# Nanobody mutations at the surface of an actinomycete carrier domain

The target was a carrier domain-containing protein from Actinomycetes.

Target sequence: MSTAPADVEQTIREFLTRVEKLPEALTPDLPLYADGIGLDSLETAELSAILEDDHGTDPFQGDELPQTVGDILSFYAA

Starting nanobody, numbered sequentially along the chain rather than by an antibody scheme: EVQLVESGGGLVQPGGSLRLSCAASGRTSSIDVNGWFRQAPGKGRELVASIEASDGSTYYPDSVEGRFTISRDNAKRMVYLQMNSLRAEDTAVYYCAAIRRVSEYPYRPYWGQGTQVTVSS

Computed backbone of the complex, before any changes:
């Protein structure tokens, strides 16, 4: 249940490094999909699982789906 | 909106086989990809098989390639995972996943509740 913003950002960095999609600067306004980082459907499911496993909740299961890195971070800051 | 229910898990000896099933209901017409993931005790959830809705292309990581086969029956709204030559390291909870394209957000993953597979002599 610990959800410090830096912990969530680190989870995102580690995942993006593993799938070879970590940008030079990981900023909150970066789009997650084709306009930015370029996650595909399976990578999105993997990230969904990792976030739930590491942080207890899954932003991809809510009514509004994340579109940017900042959307994920804000989900846990609330 | 999409509900997934896994079945077919159980206890099996090394070298044995199991077939997992995933029944889908709800709004399944826009599913982009179906997948199977697994989570071993103390580890994260990892992909073990996927199948593309558009052309039936499959993917397997090296750890299961040649042993696991994903298949999909659209008429029955079923996804299957045939697991052969099972090993102790395959012991895990197996999750069915469906990833749906949505108009405002590209992807929404849906997950089943999981089915336990235990490979032990």
């Amino acid at each position: 249940m610990s959800t410090a913003p830096a912990d969530v950002e680190q989870t995102i960095r580690e995942f993006l490094t593993r799938v070879e999609k970590l940008p030079e600067a990981l900023t909150p306004d970066l789009p997650l999909y084709a306009d930015g980082i370029g996650l595909d459907s399976l990578e999105t499911a993997e990230l969904s699982a990792i976030l739930e496993d590491d942080h207890g909740t899954d932003p991809f299961q809510g009514d509004e789906l994340p579109q940017t890195v900042g959307d994920i971070l804000s989900f846990y800051a609330a | 909106e999409v509900q997934l229910v896994e079945s077919g898990g159980g206890l099996v000896q090394p070298g044995g086989s199991l077939r997992l099933s995933c029944a889908a209901s709800g709004r399944t017409s826009s599913i982009d990809v179906n997948g199977w993931f697994r989570q071993a005790p103390g580890k994260g959830r990892e992909l073990v098989a996927s199948i593309e809705a558009s052309d039936g292309s499959t993917y397997y990581p090296d750890s299961v390639e040649g042993r696991f086969t994903i298949s999909r029956d659209n008429a029955k709204r079923m996804v299957y995972l045939q697991m052969n030559s099972l090993r102790a390291e395959d012991t895990a909870v197996y999750y069915c996943a469906a990833i749906r394209r949505v108009s405002e957000y590209p992807y929404r993953p849906y997950w089943g509740q999981g089915t336990q597979v235990t490979v032990s002599s």

All structures and binding effects described here were predicted by computation, not measured in a laboratory.

## The CDR3 and CDR1 contacts

The first trial changed P to Q at binder position 106, in CDR3. What this did, basically, was boost predicted binding by a large margin. The proline had rested on target Y33, whereas the glutamine lay against target L65 and Q67. Nearby, binder R108 moved its hydrogen bond from the backbone of target G62 to that of Q61. A longer, flexible polar side chain may have suited this loop better. The variant became the parent sequence.

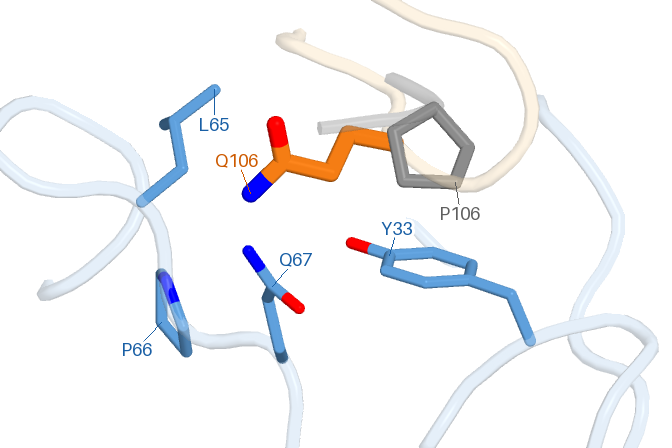
P to Q at position 106 with target Y33, L65 and Q67, showing the old side chain in gray, the new one in orange and target residues in blue. Throughout, dashed lines are the polar contacts of just the one model drawn; a bond that most other predictions lack is treated as absent in the text.

Carrying I to W at position 99, also in CDR3, the nanobody was probably a far weaker binder than the parent sequence. The isoleucine had sat against S41 and A45 on a target helix. With tryptophan, no reliable complex could be modelled, perhaps because the indole was too big for the space. The mutation was dropped.

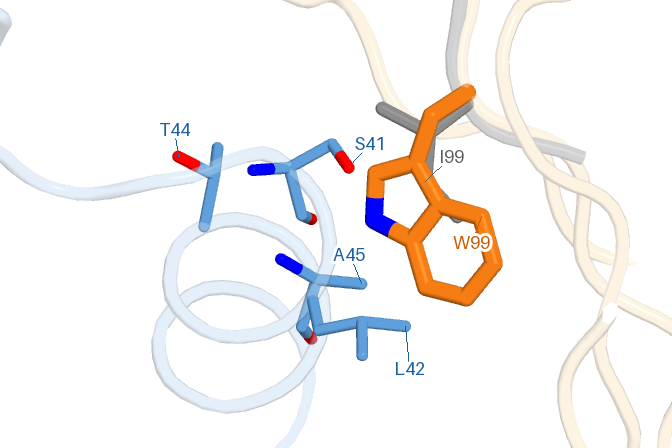
I to W at position 99, with target S41, L42, T44 and A45.

Upon mutating V to I at position 33 in CDR1 and Y to L at position 105 in CDR3, the complex was predicted to form less readily. The valine had touched target S41 and L42, but isoleucine kept only L42. Leucine retained the tyrosine's contact with target A34 and added D35, an unpromising partner for a hydrocarbon side chain. Binder Q106 also came off target Q67. Either mutation could have been responsible, and neither was kept.

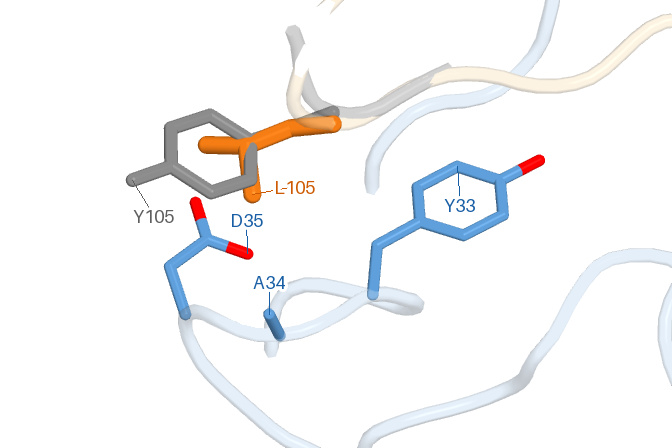
Y to L at position 105, with target Y33, A34 and D35.

## The CDR2 edge

E to K at binder position 52, in CDR2, was a predicted gain for binding. Neither side chain made a lasting contact with the target. Elsewhere, binder D32 settled against target S41, while binder V33 lost target L42. Those shifts hardly explained the gain, but the target is acidic, and swapping a negative charge for a positive one plausibly helped at a distance. K52 joined Q106 in the parent sequence.

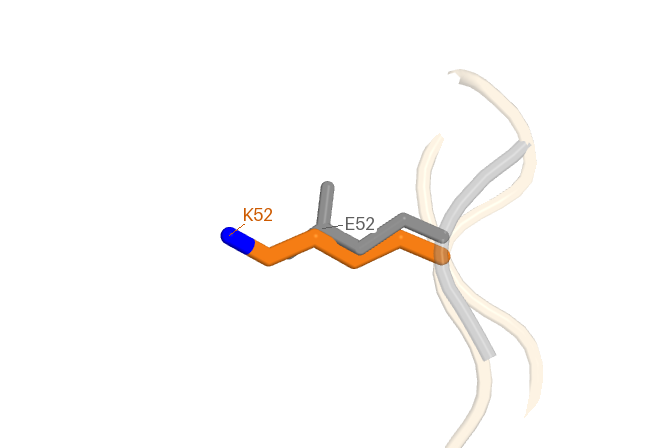
E to K at binder position 52, with no target residue close enough to be drawn.

## CDR3 along the target's loops

In the variant with Y to F at position 107 and R to L at position 108, the binder's modelled hold on the target was weaker. Phenylalanine preserved the tyrosine's contacts with target Y33, D40, S41 and T44. Leucine still leaned on target L65 but could not replace the arginine's hydrogen bond to the Q61 backbone. Binder Q106 gained a hydrogen bond to target Q67, and binder P109 lost target S48. I suspected the missing arginine, although the pair did not isolate it. Both mutations were discarded.

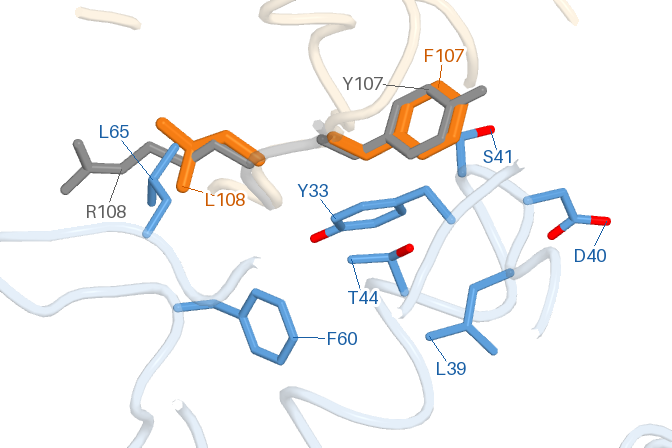
Y to F at position 107 and R to L at position 108, with target Y33, D40, S41, T44 and L65.

In terms of predicted binding, I to A at position 99 together with Y to S at position 105 made the binder superior to the parent sequence. Both trimmed CDR3 side chains. Alanine kept target S41 and gave up A45, while serine only grazed target Y33, A34 and L39, where tyrosine had lain on A34 and D35.

Around them, binder V33 came against target S41 and L42, and binder Q106 traded packing on target Q67 for a hydrogen bond. Binder Y107 left target Y33, and binder R108 lost its bond to the target's Q61 backbone. Less bulk may have let the loops settle better, but neither mutation could be credited alone. Both were carried forward.

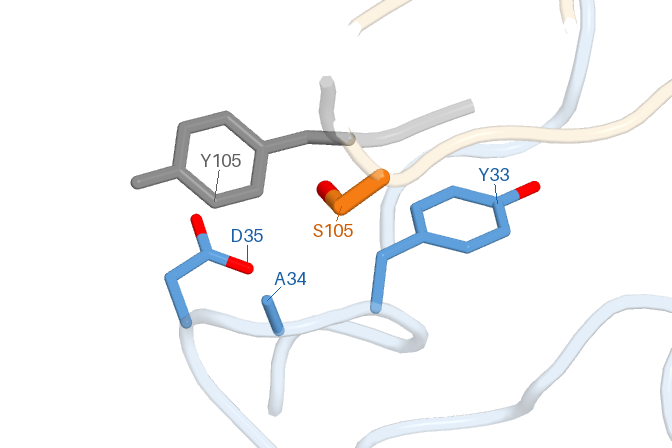
Y to S at position 105, with target Y33, A34 and D35.

The next trial changed Q to Y at position 106, which reduced predicted binding. Tyrosine touched target Y33, as glutamine now did, but lacked the hydrogen bond to Q67. Binder R108 also lost its bonds to the backbone of target F60 and D63. New packing of binder V102 on target L65 and binder Y107 on target Y33 apparently did not compensate. Like the original proline, the ring seemed a poorer fit than a flexible amide, so Q106 stayed.

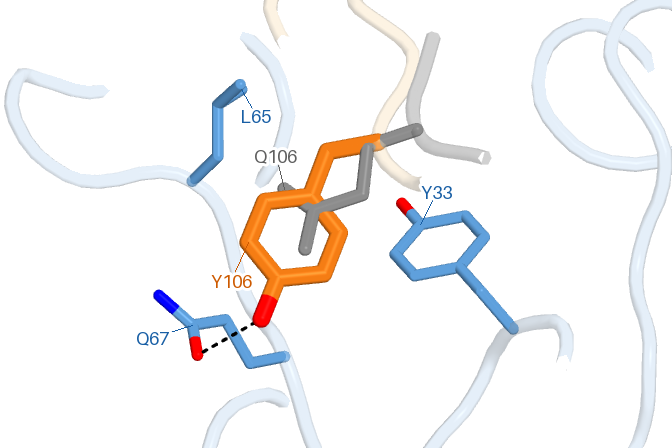
Q to Y at position 106, with target Y33, L65 and Q67.

With Y to R at position 107, the nanobody was probably a weaker binder than the parent sequence. Tyrosine had covered target D40 and S41. Arginine touched Y33, S41 and T44 and hydrogen-bonded to S41, but formed no salt bridge with D40. Binder Q106 shifted from target Y33 and Q67 to L65, leaving binder S105 to bond with Q67, and binder D32 stopped packing on target S41. Positive charge was seemingly no substitute for the ring, and Y107 was retained.

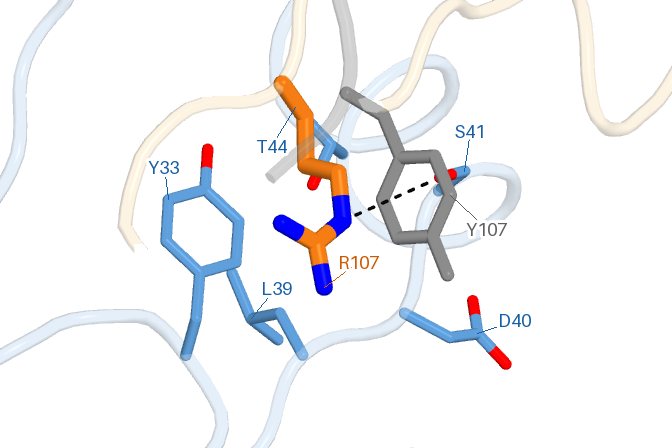
Y to R at position 107, with target Y33, D40, S41 and T44.

## Around the target helix beginning at S41

Upon K to R at binder position 52, the complex was predicted to form about as readily as before. Arginine reached target S41 with a hydrogen bond, whereas lysine had no persistent partner. That the extra bond brought no clear benefit fitted the idea that charge mattered most here. The parent sequence kept lysine.

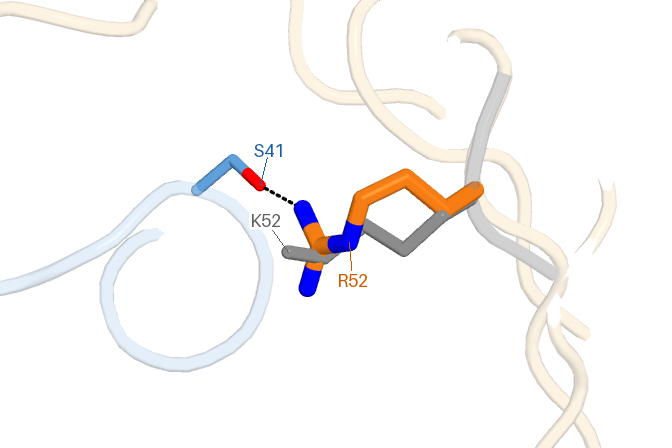
K to R at position 52, with target S41.

Y to V at position 107 combined with P to F at position 109 was a large predicted loss for binding. Besides the tyrosine on target D40 and S41, this removed a proline that nestled against target T44, A45, S48 and F60, with its backbone hydrogen-bonded to Q61. The variant had no dependable modelled position on the target. Valine may have covered too little, or phenylalanine crowded the helix, or both. Neither was kept.

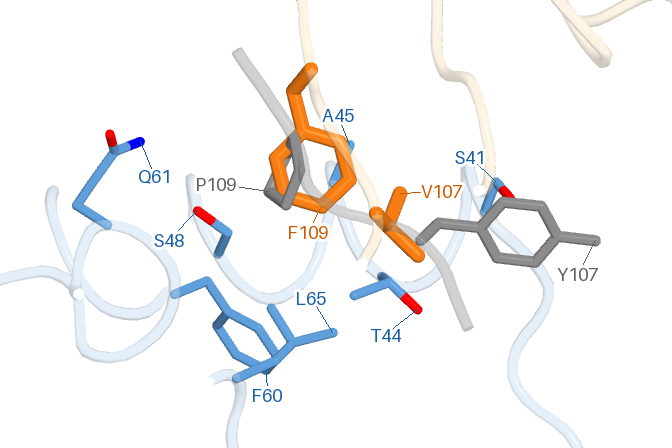
Y to V at position 107 and P to F at position 109, with target S41, T44, A45, S48, F60 and Q61.

In the variant with A to E at position 99, the computed hold on the target was much weaker. Alanine had touched only target S41. Glutamate added packing on A45 and a modelled hydrogen bond to its backbone, but binder V33 lost both target S41 and L42. The larger side chain probably displaced its neighbor while bringing negative charge up to an acidic protein. As the tryptophan had suggested, room seemed limited, and A99 remained.

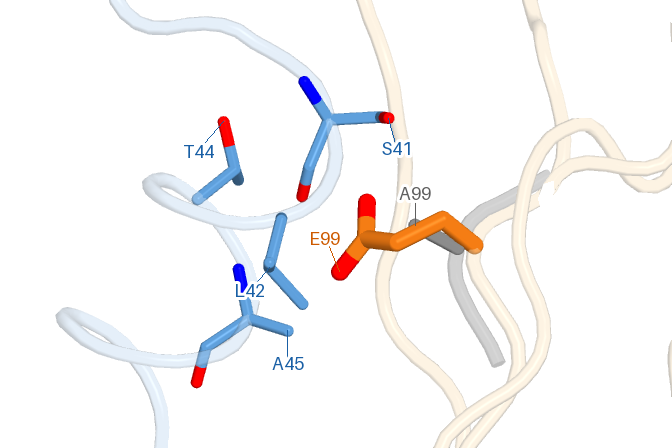
A to E at position 99, with target S41, L42, T44 and A45.

For binding the target, V to F at position 33 plus P to L at position 109 presumably left the binder far inferior to the parent sequence. Phenylalanine added target A45 to the valine's S41 and L42, and leucine kept the proline's contacts except S48. However, binder A99 lost target S41, and framework residue W111 lost its hydrogen bond to target S48. The added bulk may have pushed the binder out of register with the helix, though the blame could not be divided. Both mutations were dropped.

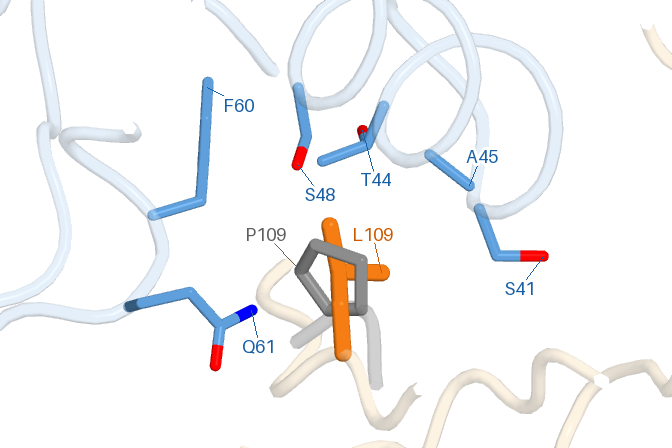
P to L at position 109, with target T44, A45, S48, F60 and Q61.

## The patch at target D40 and S41

What Y to W at position 107 did, essentially, was leave predicted binding as it was. Tryptophan lay on target D40 and S41 just as tyrosine had, suggesting that a broad aromatic face mattered more than the particular ring. The parent sequence kept tyrosine.

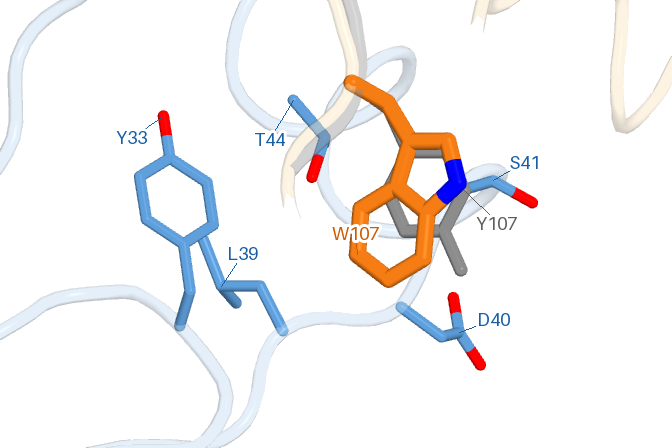
Y to W at position 107, with target Y33, D40, S41 and T44.

Carrying Y to G at position 107, the nanobody was expected to bind far more weakly. Glycine abandoned target D40 and S41 and merely brushed T44 and L65. Binder R100 gained a backbone hydrogen bond to target S41, but binder Q106 lost target Y33 and Q67, and framework R45 stopped packing on target D53. Removing the ring probably both uncovered the patch and loosened CDR3. The mutation was not kept.

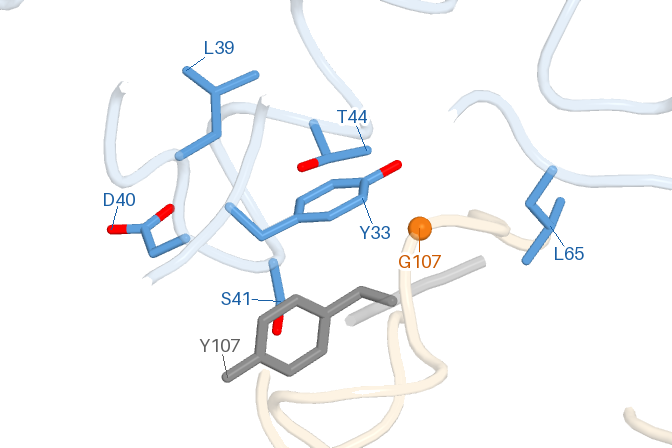
Y to G at position 107, with target D40, S41, T44 and L65.

Upon Y to N at position 107, the modelled complex formed much less readily. Asparagine looked well connected, touching target Y33, S41 and T44 and hydrogen-bonding to T44 and the backbone of L39 and D40. Yet binder Q106 swung from target Y33 to L65 and lost its bond to Q67, and binder D32 no longer packed on target S41. The new hydrogen bonds may only have replaced bonds to water, without making up for the ring. Y107 stayed.

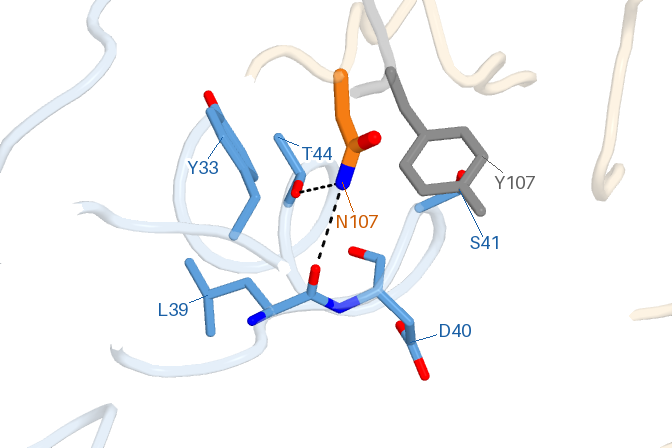
Y to N at position 107, with target Y33, L39, D40, S41 and T44.

Y to D at position 107 was a large predicted loss for binding. Aspartate left target D40 and S41 and scarcely reached L65. Binder Q106 picked up target T44 and L65 but lost its bond to Q67. Binder R108 lost its bond to the target's F60 backbone, and binder D32 its packing on target S41. Repulsion from target D40 probably compounded the absence of the ring, and the mutation was discarded.

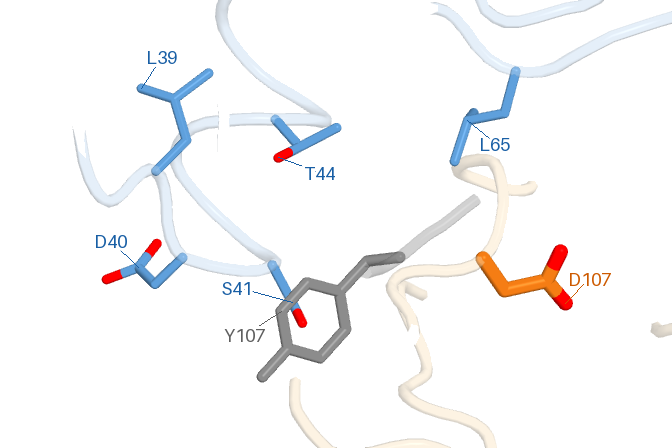
Y to D at position 107, with target D40, S41, T44 and L65.

## The whole interface

The best design carried E to K at position 52, I to A at position 99, Y to S at position 105 and P to Q at position 106. It was predicted to bind far better than the starting nanobody, with a confidently modelled interface.

Final sequence: EVQLVESGGGLVQPGGSLRLSCAASGRTSSIDVNGWFRQAPGKGRELVASIKASDGSTYYPDSVEGRFTISRDNAKRMVYLQMNSLRAEDTAVYYCAAARRVSESQYRPYWGQGTQVTVSS

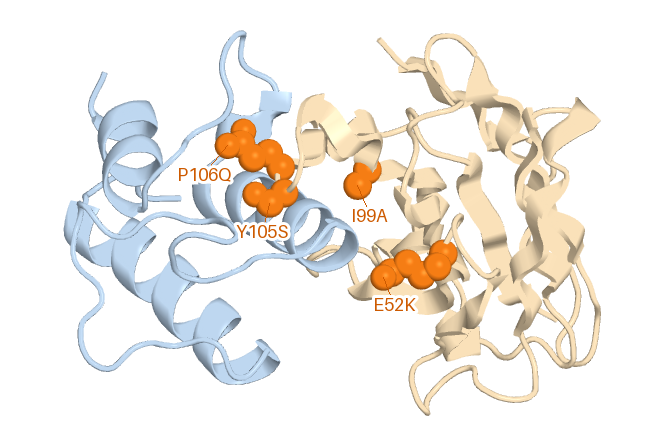
The final complex, with the target in pale blue, the binder in pale orange and side chains that differ from the start as orange spheres.

The predictions favored a binder that fitted closely along the target helix running from S41. Binder D32, V33 and A99 gathered at target S41, while V33, L47 and S50 covered target L42. Binder P109 lay against target T44, A45, S48 and F60. The framework, never mutated, continued the interface with F37 on target E46, W111 on A45, S48 and A49, and R45 in salt bridges with target E52 and D53.

Toward the target's loops, the predictions favored a large aromatic, Y or W, at binder position 107 over target D40 and S41, and a flexible glutamine at 106 between target Y33 and Q67. Binder R108 bonded to the backbone of target F60, G62 and D63, although it was only replaced as part of a pair. Small side chains at binder positions 99 and 105 were favored together, as was a positive charge at 52.

They argued against tryptophan or glutamate at binder position 99, tyrosine or proline at 106, and nonaromatic residues at 107, and, from paired mutations only, against enlarging V33 or P109. Added hydrogen bonds did not by themselves improve predicted binding, which appeared to depend more on a close fit and on keeping negative charge away from this acidic surface.